Scientist: Our target is thioredoxin from Bacillales. The site spans helices, strands and loops, mixing hydrophobic and charged side chains, and the binder is an antibody Fv.

Target: MKELQENELESIKDDVYLLYLYTPFCGTCQLAAKMLSVAEEMLPGVAFYKNNVNYSPVFAKAFQIESVPCFLLFKDGKLVEKGYAFRSVSYLYELIKQKTSETSSM

Starting design: VH: EVQLVQSGAEVKKPGESLKISCKGSGYTFISSIIGWVRQMPGKGLEWMGDIQIFIGKTYYSEKFKVQVTISADKSISTAYLQWSSLKASDTAMYYCAREDGIAYRPYDYWGQGTLVTVSS VL: DIVMTQTPLSLSVTPGQPASISCRSSQSLVSNYGRNDLHWYLQKPGQSPQLLIYEVSKRFEGVPDRFSGSGSGTDFTLKISRVEAEDVGVYYCMQDVQFPYTFGQGTKVEIK

Folding the sequences together gives this model.
Amino acid sequence: MKELQENELESIKDDVYLLYLYTPFCGTCQLAAKMLSVAEEMLPGVAFYKNNVNYSPVFAKAFQIESVPCFLLFKDGKLVEKGYAFRSVSYLYELIKQKTSETSSM
Amino acid sequence: EVQLVQSGAEVKKPGESLKISCKGSGYTFISSIIGWVRQMPGKGLEWMGDIQIFIGKTYYSEKFKVQVTISADKSISTAYLQWSSLKASDTAMYYCAREDGIAYRPYDYWGQGTLVTVSS
Amino acid sequence: DIVMTQTPLSLSVTPGQPASISCRSSQSLVSNYGRNDLHWYLQKPGQSPQLLIYEVSKRFEGVPDRFSGSGSGTDFTLKISRVEAEDVGVYYCMQDVQFPYTFGQGTKVEIK
């Protein structure tokens, strides 16, 4: 996952992306990052970014980030998922695929 | 309380440029989306486009994509709708509306509208 | 583009009687990410549109409980259990499931 600074969060050009929010010494964040790295390889149509939330106070306040690890999933400028529970790679894969699909319900 | 205040009515000639504004207050502007909606005289509502304020990304209806530019200035909590060259067919009421991107409330608050009259 | 078709386009109602407005979409509005992206707005005479119902059936803050929404897939209904004088105006359904976002043509509600 590519690291973005707070000012780079303002210039993401992708229509579909996941933003992973973390802090460096968070043990559960390390596991979350590993799961997301696997999901990233399985979802080439979705851009994955990470951000150290300690250096993104404006963003964290604006998007009401209450704890880490946290992921935000954006599609077409809309926040379609904000999650604090990572569960498993299978869970993340299916959730991201479902939330970023352009087709109506299956 | 959430408010969207639009710039005042405009009377213009064909070929002139115009930039109208929509200023948000009473909420966290930069995490929101501002949409622009046209209402031609005696007609219904037409979606023109959206801007996600924080990232500055714009989405346009294909009908309006080359006709207008949507932009924002985060420092003053203001979104804009802009024409480089107005036509008589641009005579309409223009509304801005917000979407609360966090709690998801689709166009839950609207500006008062800006009447644009374009006549030769 | 998803075409939103409202019926009737005009409705004249005796005060205190129910009213029902239909909205039909040219494609299913059921989203697989957990939102049902069909919404209802009221534009009272001389005013901006206001949100009434979002996600098919959720009433927005301050909207009286005489307003209700229902439906799924392509067929949606807004009901007013007892029409009051303040309910006059044009009602629009709207979808934001995909770009471009589209509104129905509107249903004008008047009091007899």
């Amino acid at each position: 996952m590519k690291e973005l600074q707070e000012n780079e969060l303002e210039s993401i050009k992708d229509d579909v992306y996941l933003l992973y929010l973390y802090t460096p010494f968070c043990g559960t964040c390390q596991l979350a990052a590993k799961m997301l790295s696997v999901a990233e390889e399985m979802l080439p149509g979705v851009a994955f970014y990470k951000n150290n939330v300690n250096y993104s106070p404006v963003f964290a306040k604006a998007f009401q980030i209450e704890s880490v690890p946290c992921f935000l999933l954006f599609k077409d400028g809309k926040l379609v998922e904000k999650g604090y529970a990572f569960r498993s790679v299978s869970y993340l894969y299916e959730l991201i695929k479902q939330k970023t699909s352009e087709t109506s319900s299956m | 309380e959430v408010q969207l205040v639009q710039s005042g009515a405009e009377v213009k000639k064909p070929g002139e440029s115009l930039k109208i504004s929509c200023k948000g207050s009473g909420y966290t502007f930069i995490s929101s989306i501002i949409g622009w909606v046209r209402q031609m005289p005696g007609k219904g509502l037409e979606w023109m486009g959206d801007i996600q304020i924080f990232i500055g990304k714009t989405y346009y209806s294909e009908k309006f994509k080359v006709q207008v530019t949507i932009s924002a200035d985060k420092s003053i909590s203001t979104a804009y709708l802009q024409w480089s060259s107005l036509k008589a067919s641009d005579t309409a009421m223009y509304y801005c509306a917000r979407e609360d991107g966090i709690a998801y409330r689709p166009y839950d608050y609207w500006g008062q509208g800006t009447l644009v009259t374009v006549s030769s | 583009d998803i075409v939103m078709t409202q019926t009737p386009l005009s409705l004249s109602v005796t005060p205190g009687q129910p009213a029902s407005i239909s909205c039909r979409s040219s494609q299913s509005l059921v989203s697989n990410y957990g939102r049902n992206d069909l919404h209802w707005y009221l534009q009272k005479p001389g005013q901006s549109p206001q949100l009434l119902i979002y996600e098919v059936s959720k009433r927005f803050e301050g909207v009286p409980d005489r307003f209700s929404g229902s439906g799924s897939g392509t067929d949606f209904t807004l009901k007013i259990s007892r029409v009051e004088a303040e309910d006059v105006g044009v009602y629009y359904c709207m979808q934001d499931v995909q770009f471009p976002y589209t509104f129905g043509q509107g249903t004008k509600v008047e009091i007899k």

Colleague: Every structure and outcome here is a computed prediction, with no assay behind it. Numbering runs sequentially along each chain, and I label binder residues heavy or light.

Scientist: What is your best estimate: does light F99I strengthen, weaken or preserve binding?

Colleague: It strengthens it, by this estimate, and is carried forward. In CDR-L3, light Phe99 rests against target Asp76, which isoleucine only grazes. Light Tyr101 also loses its hydrogen bond to target Lys78, so the contacts don't explain the gain.

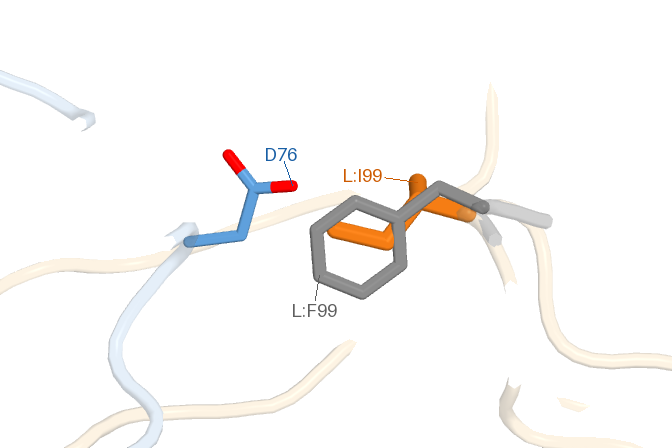
Light F99I beside target Asp76, with the old side chain gray, the new one orange and the target blue. The close-ups each come from a single predicted structure, whose polar contacts are dashed; the text counts only contacts that most of the models share.

Scientist: Does heavy Y59S cost us any binding?

Colleague: Yes, the predicted loss is large. In CDR-H2, heavy Tyr59 lies against target Asp15 and Asp76, hydrogen-bonding to Asp15 and the Gly77 backbone. The variant has no reliable pose, but serine is probably too short to bridge those loops.

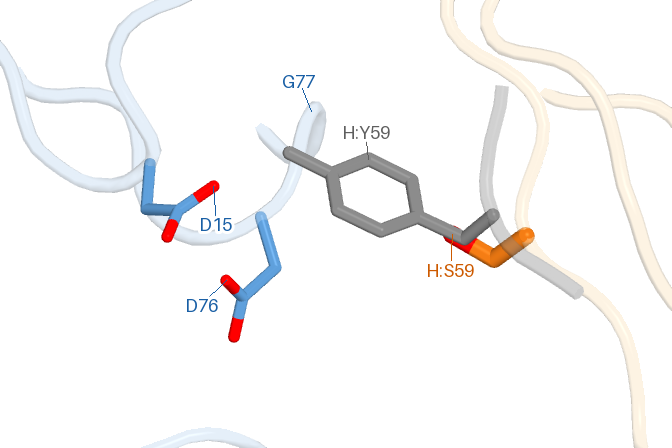
Heavy Y59S with target Asp15, Asp76 and Gly77.

Scientist: What would you expect heavy I33M to do to binding?

Colleague: Probably weaken it. Heavy Ile33, in CDR-H1, touches target Lys78. Methionine reaches target Gly77 too, while heavy Tyr59 settles against that glycine and loses its bond to target Asp15. The longer side chain may disturb its neighbour.

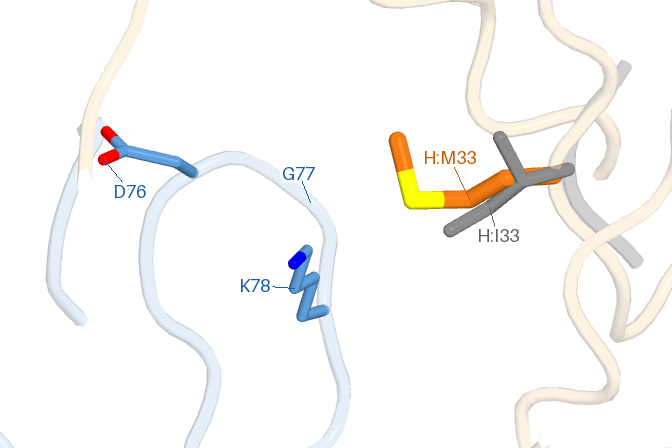
Heavy I33M with target Asp76, Gly77 and Lys78.

Scientist: Is heavy S31T affinity-enhancing, affinity-reducing or neutral?

Colleague: Strongly affinity-reducing, as modelled. Heavy Ser31, in CDR-H1, nestles against target Ala62 and Phe63 and hydrogen-bonds to the Ala62 backbone. The variant cannot be placed with confidence. Threonine keeps the hydroxyl, so its extra methyl may be the obstacle.

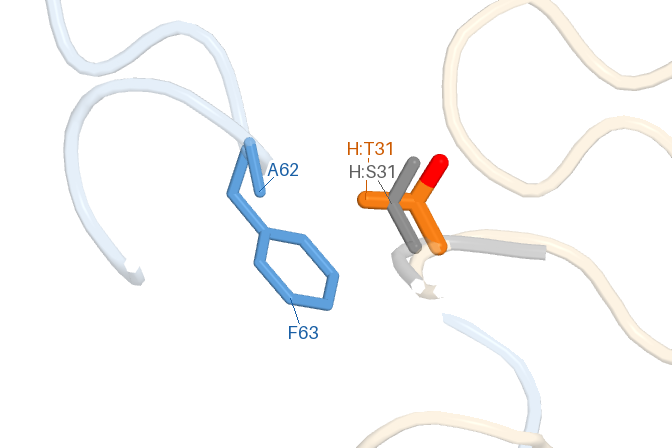
Heavy S31T with target Ala62 and Phe63.

Scientist: Should we consider heavy Q52V a downgrade from the running best?

Colleague: Yes, a steep predicted downgrade. Heavy Gln52, in CDR-H2, lies against target Gly77. Valine's placement is uncertain, but a short, branched, nonpolar side chain may be a poor partner for exposed backbone.

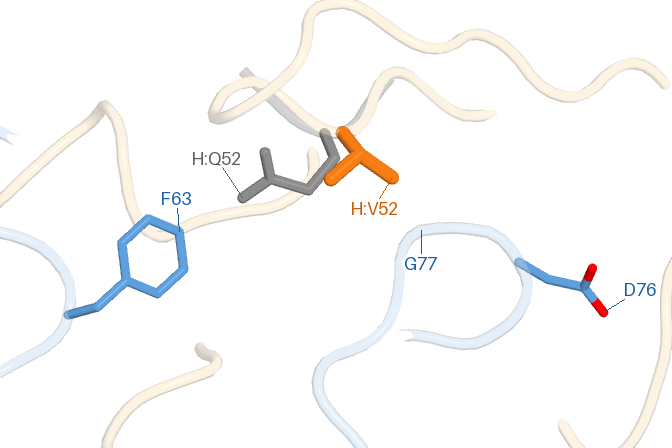
Heavy Q52V, laid onto the earlier design's pose, with target Phe63, Asp76 and Gly77.

Scientist: Judge heavy I102S: does binding drop?

Colleague: Yes, predicted binding drops sharply. Heavy Ile102, in CDR-H3, leans on target Phe63 and Gln64. No dependable pose emerges with serine, which presumably lacks the hydrophobic bulk to cover that aromatic ring.

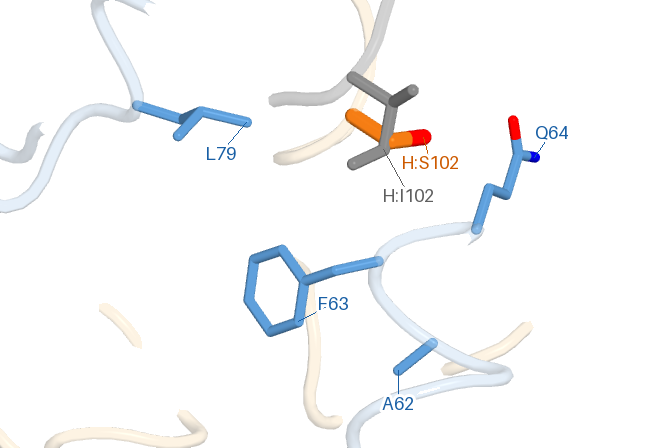
Heavy I102S with target Ala62, Phe63, Gln64 and Leu79.

Scientist: By your estimate, does heavy K57E strengthen, weaken or preserve binding?

Colleague: It weakens it greatly, by this estimate. Heavy Lys57, in CDR-H2, forms a salt bridge with target Asp15 and a hydrogen bond to the target Lys13 backbone. The variant's pose is unresolved, though glutamate would plausibly repel the aspartate.

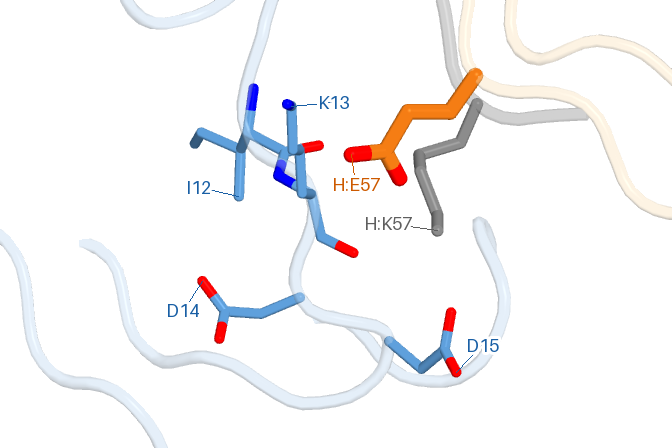
Heavy K57E, laid onto the earlier design's pose, with target Ile12 through Asp15.

Scientist: Is there a cost to heavy S31N?

Colleague: Yes, much of the computed binding is lost, and no trustworthy pose remains. Heavy Ser31 bonds to the backbone of target Ala62, next to Phe63. Asparagine can also donate a hydrogen bond, but like threonine it is larger, which suggests a tight space.

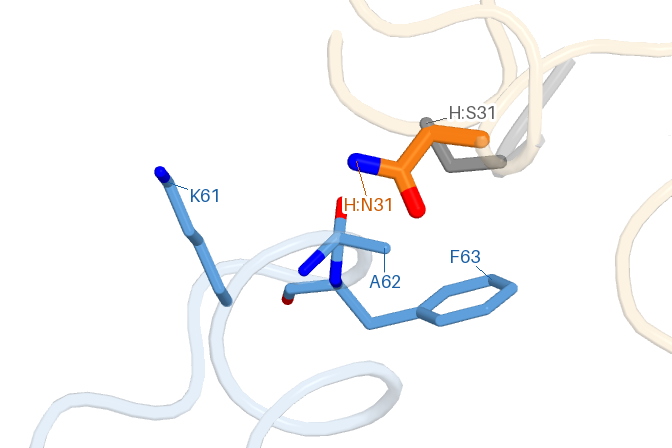
Heavy S31N, laid onto the earlier design's pose, with target Lys61, Ala62 and Phe63.

Scientist: What do you expect from heavy I55W?

Colleague: I expect far weaker binding. Heavy Ile55, in CDR-H2, skims target Leu9 through Ile12, and Tyr17. Tryptophan leaves the pose in doubt, perhaps because its double ring cannot fit there.

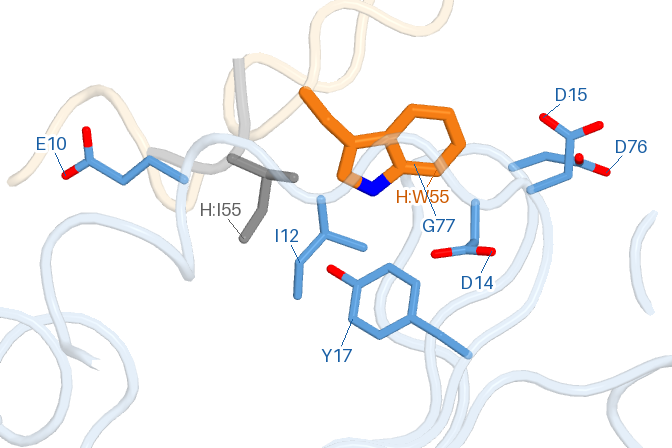
Heavy I55W with target residues including Glu10, Ile12 and Tyr17.

Scientist: How would you classify heavy G101L?

Colleague: Neutral in predicted affinity, so glycine stays. Heavy Gly101, in CDR-H3, hardly reaches target Leu79, whereas leucine meets target Phe63, Lys78 and Leu79. Heavy Ile55 and Tyr59 also gain contact with target Glu10 and Gly77, respectively. The added contact brings no clear benefit.

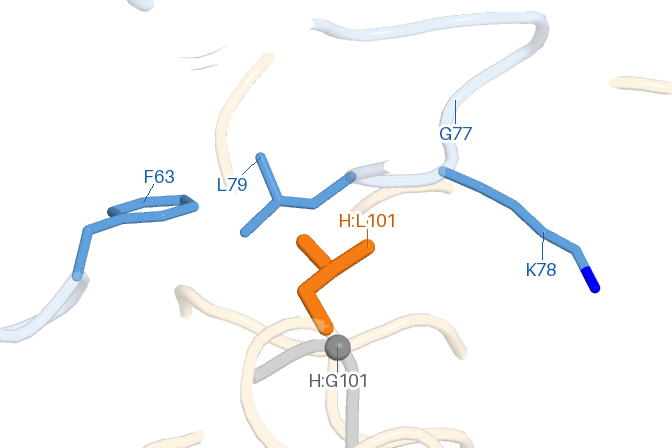
Heavy G101L with target Phe63, Gly77, Lys78 and Leu79.

Scientist: Is light I99R a downgrade from the running best?

Colleague: No, a predicted upgrade, and it is carried forward. Where light Ile99 only brushes target Asp76, arginine hydrogen-bonds to its backbone. Heavy Tyr59 gains a bond to that backbone too, losing the one to target Asp15, and light Tyr101 trades packing against target Lys78 for a hydrogen bond. A long, positive donor seems to suit this acidic spot, although no salt bridge appears.

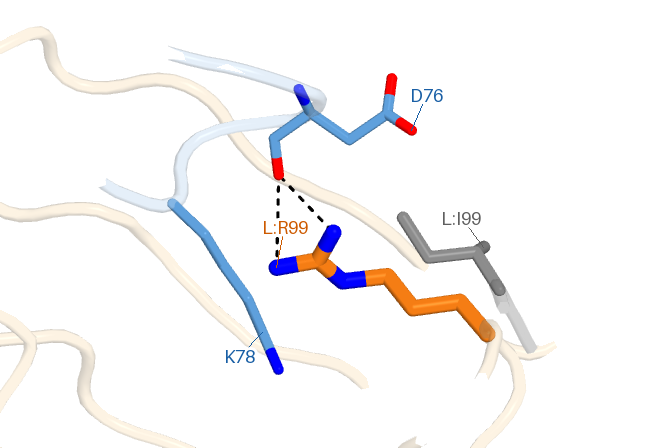
Light I99R with target Asp76 and Lys78.

Scientist: Does binding drop with light V30L?

Colleague: No, it holds steady in the prediction, and valine stays. Either side chain at this CDR-L1 position scarcely reaches target Thr103, so the mutation is probably too peripheral to matter.

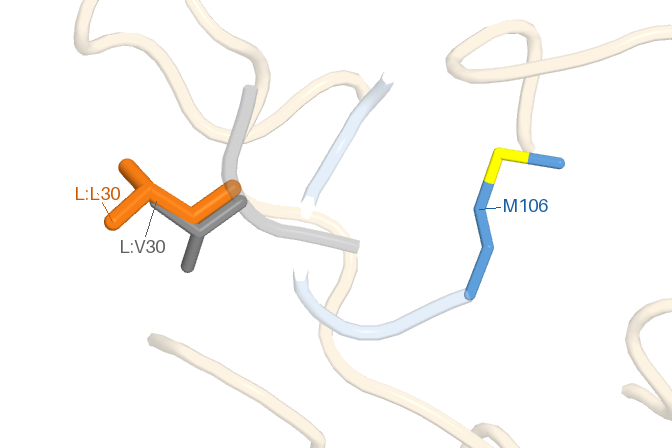
Light V30L with target Met106.

Scientist: Would heavy F54L strengthen, weaken or preserve binding?

Colleague: Preserve it, by this estimate, so the running best is unchanged. Heavy Phe54, in CDR-H2, sits against target Leu9, Glu10, Phe59 and Phe63; leucine exchanges Glu10 for Phe74. Heavy Gln52 gains hydrogen bonds to target Tyr17 and the Gly77 backbone, and heavy Ile55 meets target Leu9. However, heavy Tyr59 loses its bond to the target Asp76 backbone, and heavy Ile102 leaves target Gln64. These shifts may cancel out.

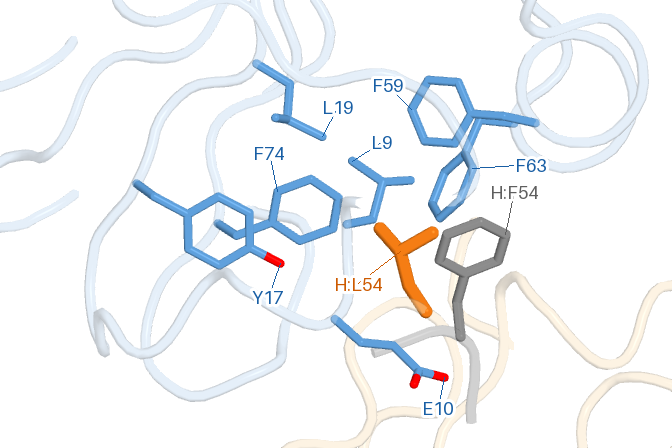
Heavy F54L with target residues including Leu9, Phe59, Phe63 and Phe74.

Scientist: Does heavy K57H cost us anything?

Colleague: Yes, predicted binding falls in this trial. Histidine touches target Lys13 and bonds to the Ile12 backbone, but gives up lysine's bond to the Lys13 backbone and its salt bridge with target Asp15. Together with the glutamate result, that suggests this loop prefers a positive partner.

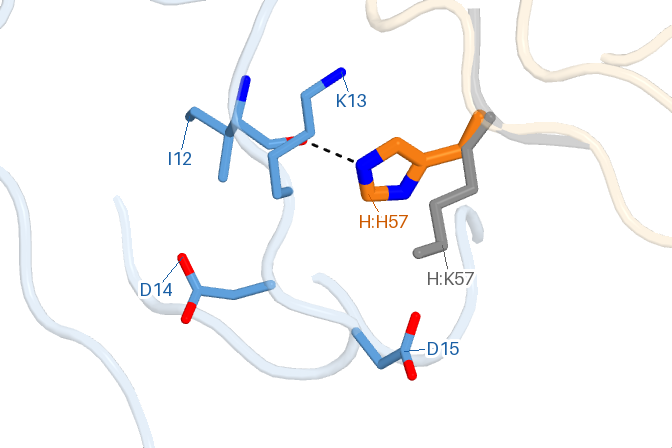
Heavy K57H with target Ile12 through Asp15.

Scientist: What would you expect heavy I55T to do to binding?

Colleague: Probably strengthen it, so it joins the running best. Heavy Ile55 makes only glancing contact with target Leu9, Glu10, Ile12, Tyr17 and Gly77. Threonine settles against Glu10, and heavy Gln52 gains a hydrogen bond to the target Gly77 backbone. A smaller, polar residue may seat the loop better, which also fits the tryptophan result.

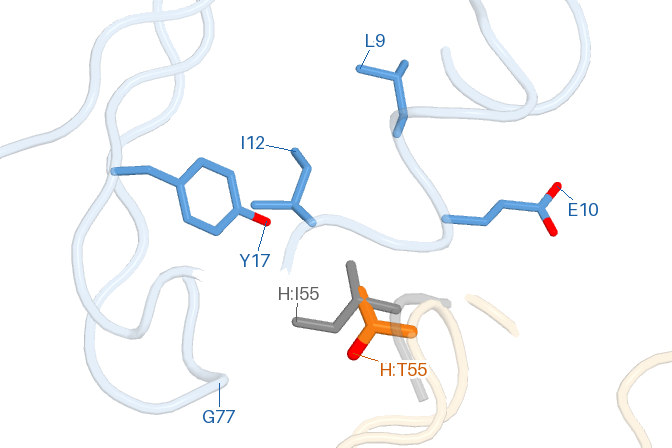
Heavy I55T with target Leu9, Glu10, Ile12, Tyr17 and Gly77.

Scientist: Which design is best overall?

Colleague: The one carrying light F99R + heavy I55T. Its predicted binding is far better than the start's, with moderate confidence in the modelled interface.

Final design: VH: EVQLVQSGAEVKKPGESLKISCKGSGYTFISSIIGWVRQMPGKGLEWMGDIQIFTGKTYYSEKFKVQVTISADKSISTAYLQWSSLKASDTAMYYCAREDGIAYRPYDYWGQGTLVTVSS VL: DIVMTQTPLSLSVTPGQPASISCRSSQSLVSNYGRNDLHWYLQKPGQSPQLLIYEVSKRFEGVPDRFSGSGSGTDFTLKISRVEAEDVGVYYCMQDVQRPYTFGQGTKVEIK

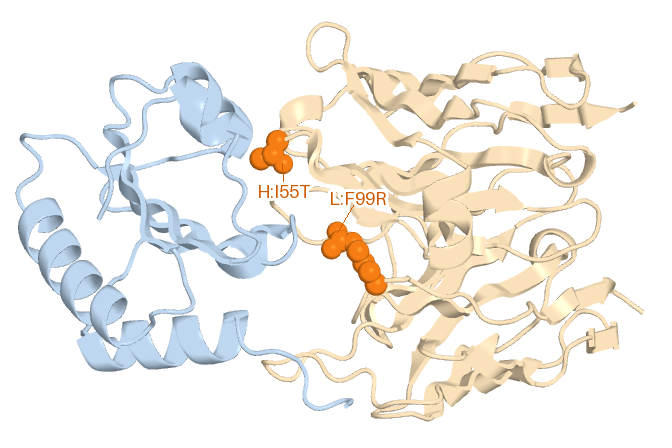
The final complex, with the target pale blue, the binder pale orange, and light Arg99 and heavy Thr55 as orange spheres.

Scientist: So what does this target want from a binder?

Colleague: The predictions favor hydrophobic cover around target Phe63, from heavy Ile102 and either phenylalanine or leucine at heavy 54, with small heavy Ser31 bonding to the target Ala62 backbone. They favor long hydrogen-bond donors along the backbone of target Asp76 and Gly77: heavy Gln52, heavy Tyr59 and light Arg99.

Compact heavy Thr55 is preferred beside target Glu10. So is lysine at heavy 57, though in the final model it bonds only to the target Asp14 backbone. Salt bridges from heavy Glu99 and light Asp96 to target Lys78, and from heavy Lys74 to target Glu10, persist but are untested.

The predictions argue against extra bulk at heavy 31 and 55, methionine at heavy 33, shorter side chains at heavy 52, 59 and 102, and giving up the positive charge at heavy 57.